Q: What is the target, and where is its binding site?

A: It is an ADF-H domain-containing protein from Saccharomycetales yeasts. The modelled site combines a helical surface with neighbouring strand and loop residues.

Q: Here is the target sequence: MEALIYHIDTSSYEIKAETDVITSLEDLVDEVPDSSPRFILLSYPITLQDGRKSSPLVLVYFRPQTSTQEGKMLYAGAVELFRNKAGVSKVLDIDEEEELLDIPDLLQH

And here is the starting binder, a nanobody: QLQLVESGGGLVQAGGSMRLSCAASRNVADMLVGWHRQAPGKQRELVAKIFDGSTDYADSVKGRFTISRDNTKNTVYLQMNSLKVEDTAVYYCAAFEFKLYVVYWGQGTQVTVSS

Co-folded model of the target and the binder:
Amino acid sequence: MEALIYHIDTSSYEIKAETDVITSLEDLVDEVPDSSPRFILLSYPITLQDGRKSSPLVLVYFRPQTSTQEGKMLYAGAVELFRNKAGVSKVLDIDEEEELLDIPDLLQH
Amino acid sequence: QLQLVESGGGLVQAGGSMRLSCAASRNVADMLVGWHRQAPGKQRELVAKIFDGSTDYADSVKGRFTISRDNTKNTVYLQMNSLKVEDTAVYYCAAFEFKLYVVYWGQGTQVTVSS
Repeated sequence: MEALIYHIDTSSYEIKAETDVITSLEDLVDEVPDSSPRFILLSYPITLQDGRKSSPLVLVYFRPQTSTQEGKMLYAGAVELFRNKAGVSKVLDIDEEEELLDIPDLLQH
Repeated sequence: QLQLVESGGGLVQAGGSMRLSCAASRNVADMLVGWHRQAPGKQRELVAKIFDGSTDYADSVKGRFTISRDNTKNTVYLQMNSLKVEDTAVYYCAAFEFKLYVVYWGQGTQVTVSS
């Protein structure tokens, strides 16, 4: 798997990639902040029900409940712009960092 | 469009106080409004921001600067106390409109703190 975390720079209001590619869900949990949203582009290998293998690109919209109202509104205002520029149709809404470990199950549905 | 006009800058002695004003051409109550500054040769940095009654400040200005707004005048203020030479910069007002994902910038006002 490969994941890249993006944040909104509050000095410029630009969406910026964080520099490290993340290769495990456990590391992804460790890298996300406790109380600020993030956009995560994730390619995760799955085996479809017919046995075919796929690594779909998805947007993980990480939005912890402890985020400030400003942070929630900032990312909500940007999410469609980001999704369109990344060319991604599937979005996973994640409100808790431990729920990131459930992504393989979420992708099977 | 939204226009932002800063005023109140100028020369002030270290330890002094100054209030900047940012007059908006329309209501900004639903926007994130902030003061930024740019010193010569440095990147522009956020100094203070206000949204929905909540305020936040850069560590370098906490306890010295206060952001506030007057809804009846569409104006946002930056009260700057205990000024230091390091506070010398051009100060910009910015307003971010969430629904359009657009930032509006003022032209800036110079603040110079002399020792």

How are its mutants judged?

A: Every structure is predicted, and every binding outcome is computed from it rather than measured. Each mutant is compared with the current lead, the best design so far. Numbering is sequential along each chain, with no antibody scheme.

Q: My colleague thinks F98V, in the binder's CDR3, binds more poorly than the start. Is that true?

A: Yes, predicted binding is weaker. Neither version can be placed reliably on the target, so contacts offer no explanation.

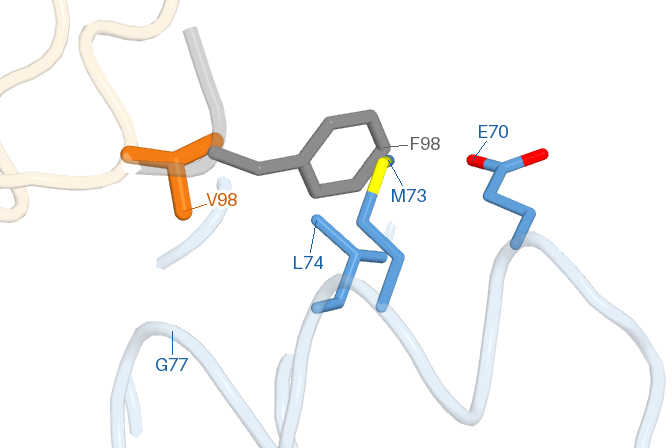
F98V, with the old side chain gray, the new one orange, and target residues E70, M73, L74 and G77 blue. In every panel, a dashed line is a polar contact in that particular model; the discussion ignores those that don't recur across predictions.

Q: L32, in CDR1, has no dependable contacts in the start. Does L32I leave binding intact?

A: Yes, and predicted binding improves greatly. The nanobody now takes a defined position, with I32 against the target's Y13 and E70. Isoleucine branches closer to the backbone, which may fit better or steady the loop. This mutant becomes the current lead.

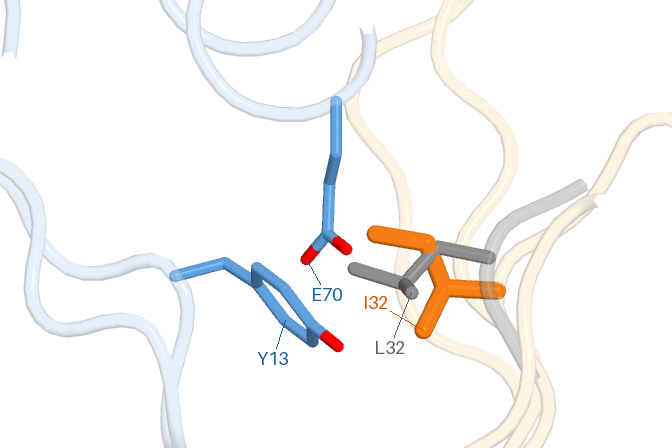
L32I beside target residues Y13 and E70.

Q: Y101, in CDR3, touches the target's I8, Y13, L74, G77 and A78, and hydrogen-bonds to the Y13 backbone. Is binding increased, decreased or unchanged by Y101L?

A: Sharply decreased in the prediction, with no reliable placement. Leucine cannot make that hydrogen bond and probably fills this largely nonpolar patch less well.

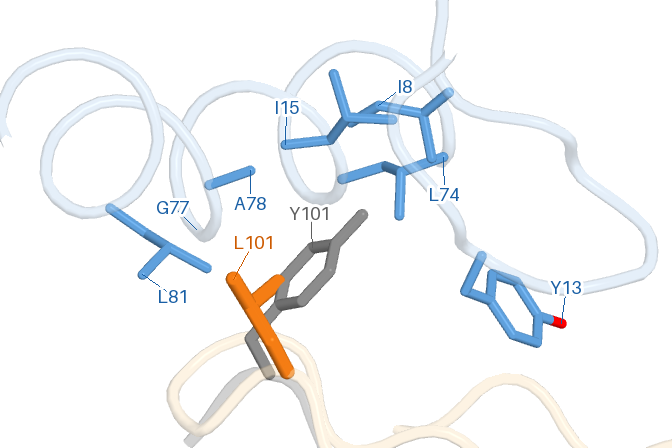
Y101L among target residues including I8, Y13 and L74.

Q: Y101F keeps the ring. Does it bind more poorly, as my colleague suspects?

A: Yes, it is predicted to. F101 still meets the target's I8, L74, G77 and A78 and adds I15, but loses both the packing and the hydrogen bond with Y13. That suggests the hydroxyl helps anchor the ring.

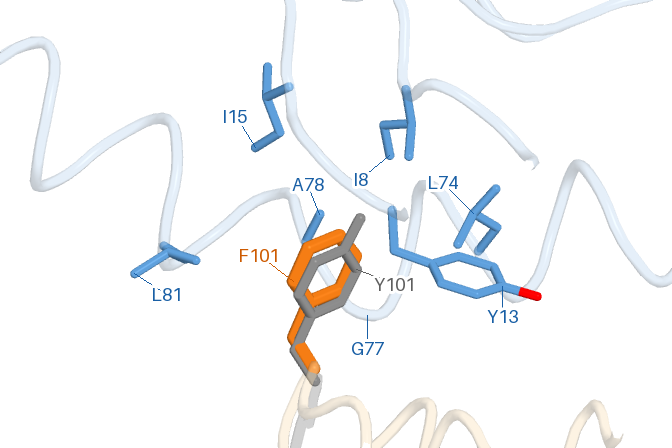
Y101F with target residues including I8, Y13 and I15.

Q: Does Y101M, a flexible nonpolar replacement, leave binding intact?

A: No, modelled binding is badly impaired, and the nanobody's position becomes uncertain. Hydrophobicity alone apparently cannot replace the ring and hydroxyl.

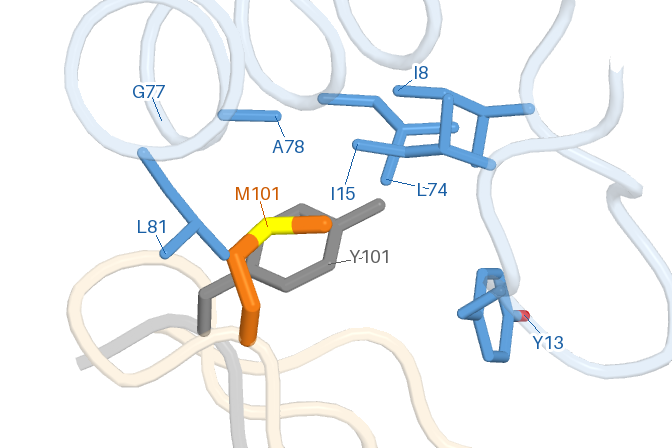
Y101M near target residues including Y13, L74 and A78.

Q: How would you classify Y101T, which offers a hydroxyl without a ring?

A: As a large predicted decrease, with no convincing complex. Threonine is probably too short to cover the patch or reach the target's Y13 backbone.

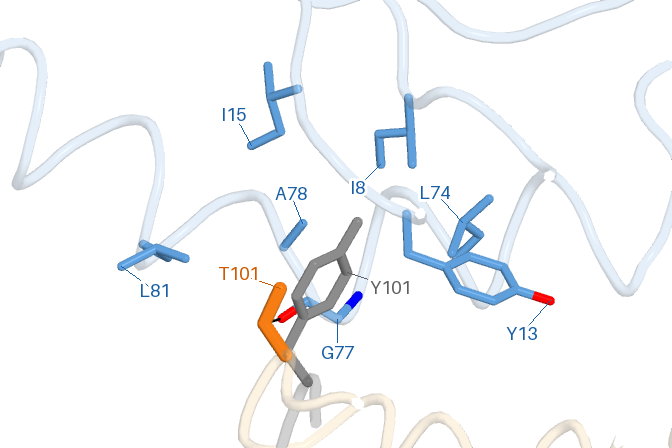
Y101T with target residues including Y13, G77 and A78.

Q: F51, in CDR2, rests against the target's E70 and M73. My colleague expects F51H to bind more poorly. What is your opinion?

A: The prediction agrees, by a wide margin, and gives no trustworthy arrangement. Histidine's smaller, more polar ring may be a poor partner for methionine and glutamate's carbon chain.

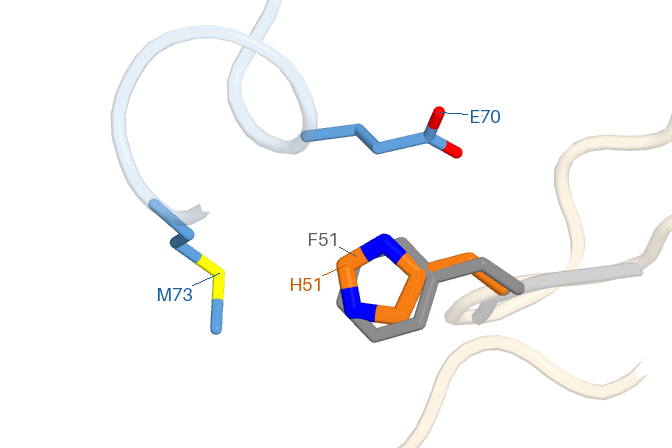
F51H beside target residues E70 and M73.

Q: In the current lead, F98 lies against the target's M73 and L74. Does binding survive F98L?

A: Predicted binding suffers severely, and the docking becomes unclear. Those two nonpolar helix residues seem to favor a broad, flat ring over a branched chain.

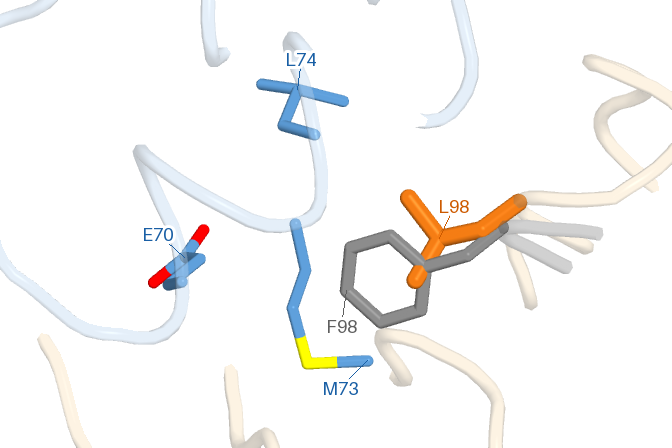
F98L with target residues E70, M73 and L74.

Q: Does F98M, at the same spot, increase binding, decrease it or leave it unchanged?

A: It greatly decreases computed binding, leaving no dependable contacts. Methionine's flexibility probably cannot make up for the lost aromatic face.

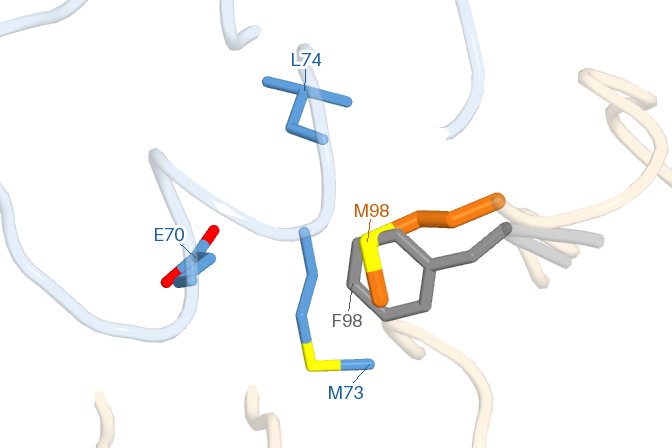
F98M near target residues E70, M73 and L74.

Q: F51N replaces the ring facing the target's E70 and M73. Is it weaker, as my colleague believes?

A: Yes, far weaker in the prediction, with no settled position. A small polar amide likely supplies too little packing surface.

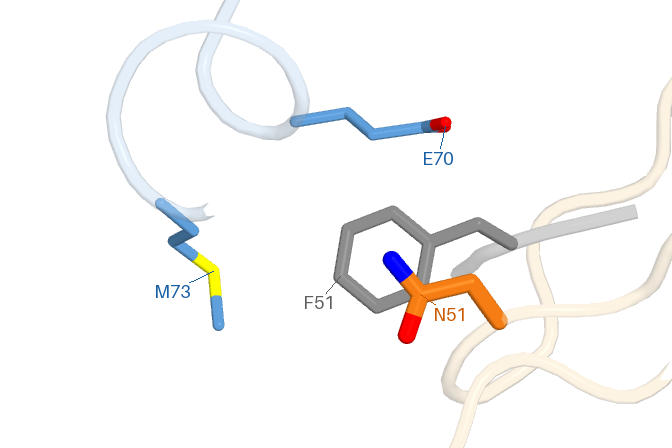
F51N alongside target residues E70 and M73.

Q: With I32 present and F98 touching the target's M73 and L74, does F98V leave binding intact?

A: No, expected binding falls steeply, and the complex is no longer well defined. Valine is presumably too small to span both residues.

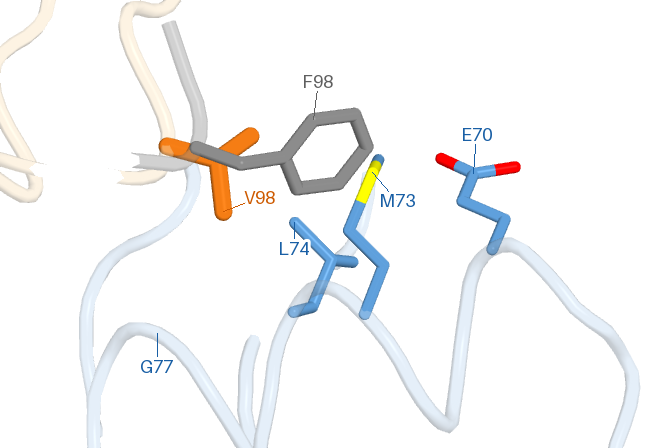
F98V with target residues E70, M73, L74 and G77.

Q: D52, in CDR2, only grazes the target's Q69. Classify the effect of D52S.

A: Predicted binding is decreased. Serine brushes the same residue, so the contacts do not explain the loss.

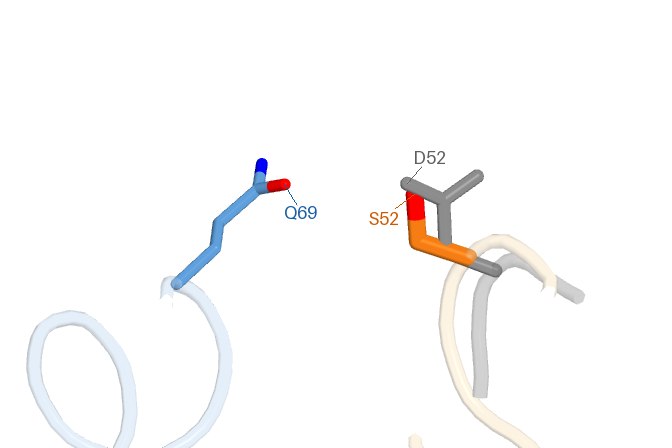
D52S beside target residue Q69.

Q: F96, in CDR3, contacts the target's Y13 and L74. My colleague thinks F96V binds more poorly. Do you agree?

A: No, it is predicted to bind more strongly. V96 keeps the Y13 contact and gives up L74. The binder's H36 now touches the target's S11 and hydrogen-bonds to its backbone, while the binder's K49 gains packing against the target's E70. Meanwhile, the binder's I32 and Y101 stop packing against the target's Y13, and its L46 leaves the target's S11. The smaller side chain may let the interface settle differently. The current lead is now L32I/F96V.

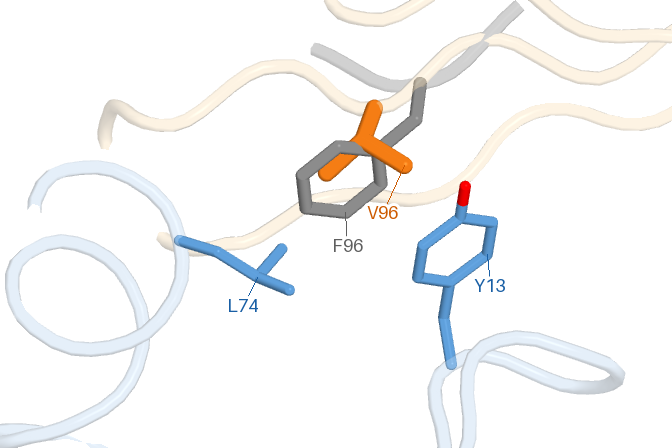
F96V with target residues Y13 and L74.

Q: F98 still meets the target's M73 and L74. Does F98R preserve binding?

A: No, modelled binding is heavily impaired, and no placement is credible. A charge is probably unwelcome against these nonpolar residues.

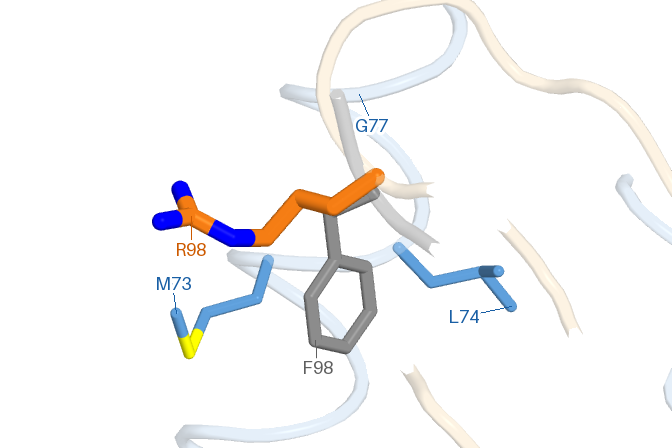
F98R near target residues M73, L74 and G77.

Q: Y101 now touches the target's I8, L74, G77 and A78, and still bonds to the Y13 backbone. How would you classify Y101L in this lead?

A: As a large predicted decrease. L101 contacts the target's I8, Y13 and A78, and the binder's L100 gains a backbone-to-backbone hydrogen bond with the target's G77. That apparently cannot offset losing tyrosine's hydrogen bond and broader reach.

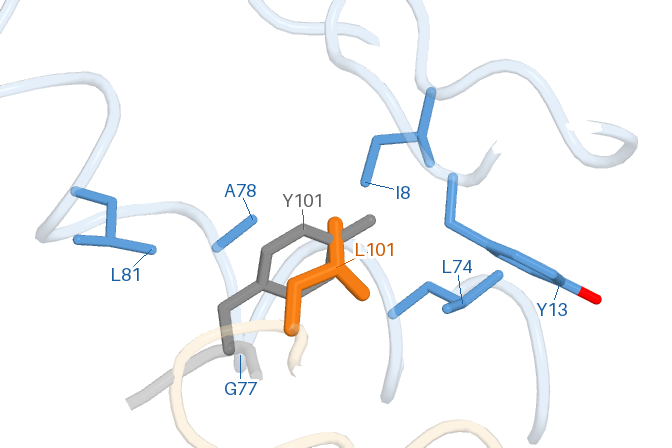
Y101L among target residues including I8, Y13, G77 and A78.

Q: F51 now lies against the target's Q69, E70 and M73. Is F51M weaker, as my colleague supposes?

A: Yes, computed binding is much weaker. Methionine touches the same residues, so the contacts alone do not explain it, though the ring's rigidity may matter.

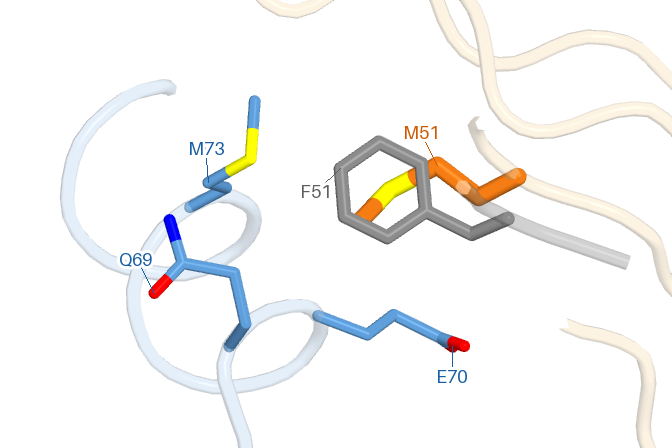
F51M with target residues Q69, E70 and M73.

Q: Does F51L, replacing that same ring, leave binding intact?

A: No, it impairs predicted binding. Leucine retains only the target's E70, consistent with reduced packing. Why it costs less than methionine is unclear from the contacts.

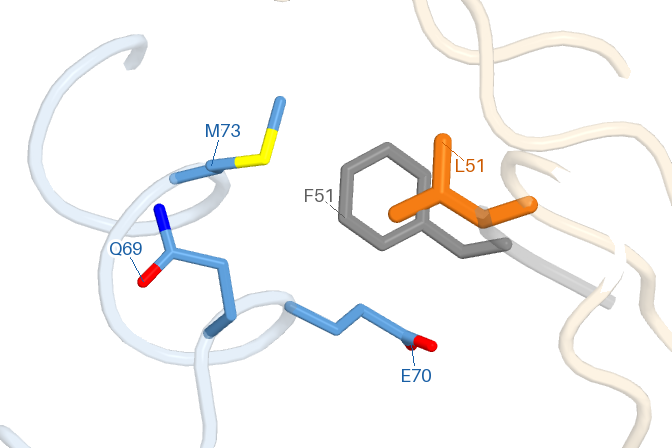
F51L beside target residues Q69, E70 and M73.

Q: V96 sits against the target's Y13. Is binding increased, decreased or unchanged by V96T?

A: Greatly decreased in the prediction, with no reliable docking. Threonine has nearly valine's shape but trades a methyl for a hydroxyl, so polarity is the likely problem.

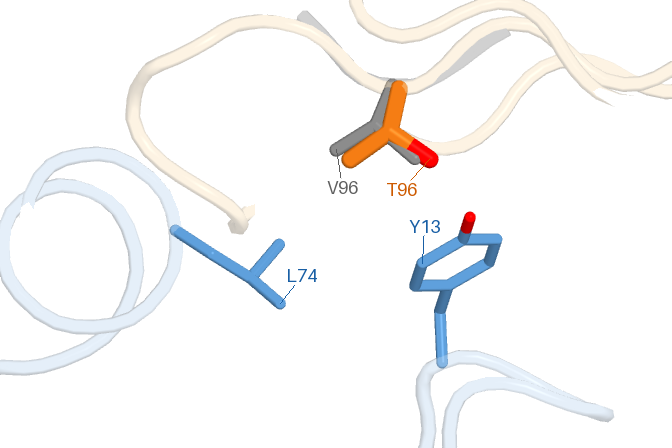
V96T laid onto the earlier design's pose, with target residues Y13 and L74.

Q: Which design is best overall?

A: L32I/F96V, which ranks far above the start in predicted binding, although confidence in its interface is moderate.

Its sequence is: QLQLVESGGGLVQAGGSMRLSCAASRNVADMIVGWHRQAPGKQRELVAKIFDGSTDYADSVKGRFTISRDNTKNTVYLQMNSLKVEDTAVYYCAAVEFKLYVVYWGQGTQVTVSS

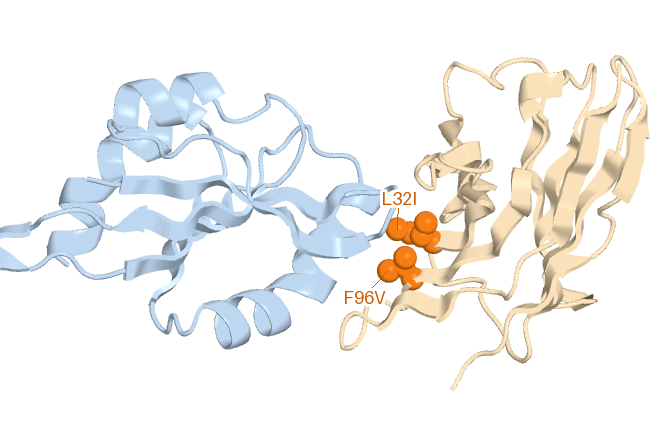
The whole final complex, with the target pale blue, the binder pale orange, and the L32I/F96V side chains as orange spheres.

Q: What does this target want from a binder?

A: The predictions favor aromatic side chains against its helical surface. Tyrosine at binder position 101 covers the target's I8, L74, G77 and A78 and bonds to the Y13 backbone. Phenylalanine at 98 covers the target's M73 and L74, and another at 51 meets its Q69, E70 and M73.

They also favor compact, branched, nonpolar residues nearby: isoleucine at 32 against the target's E70, and valine at 96 against its Y13. Around these, the binder's K49 forms a salt bridge with the target's E70, and its H36, V103 and W105 meet the target's S11, Y13 and S12 respectively, though no mutation tests those positions.

The predictions argue against removing the rings at binder positions 51, 98 or 101, even for other hydrophobic residues, and against dropping the Y101 hydroxyl, exchanging D52 for serine, or putting a polar group at 96.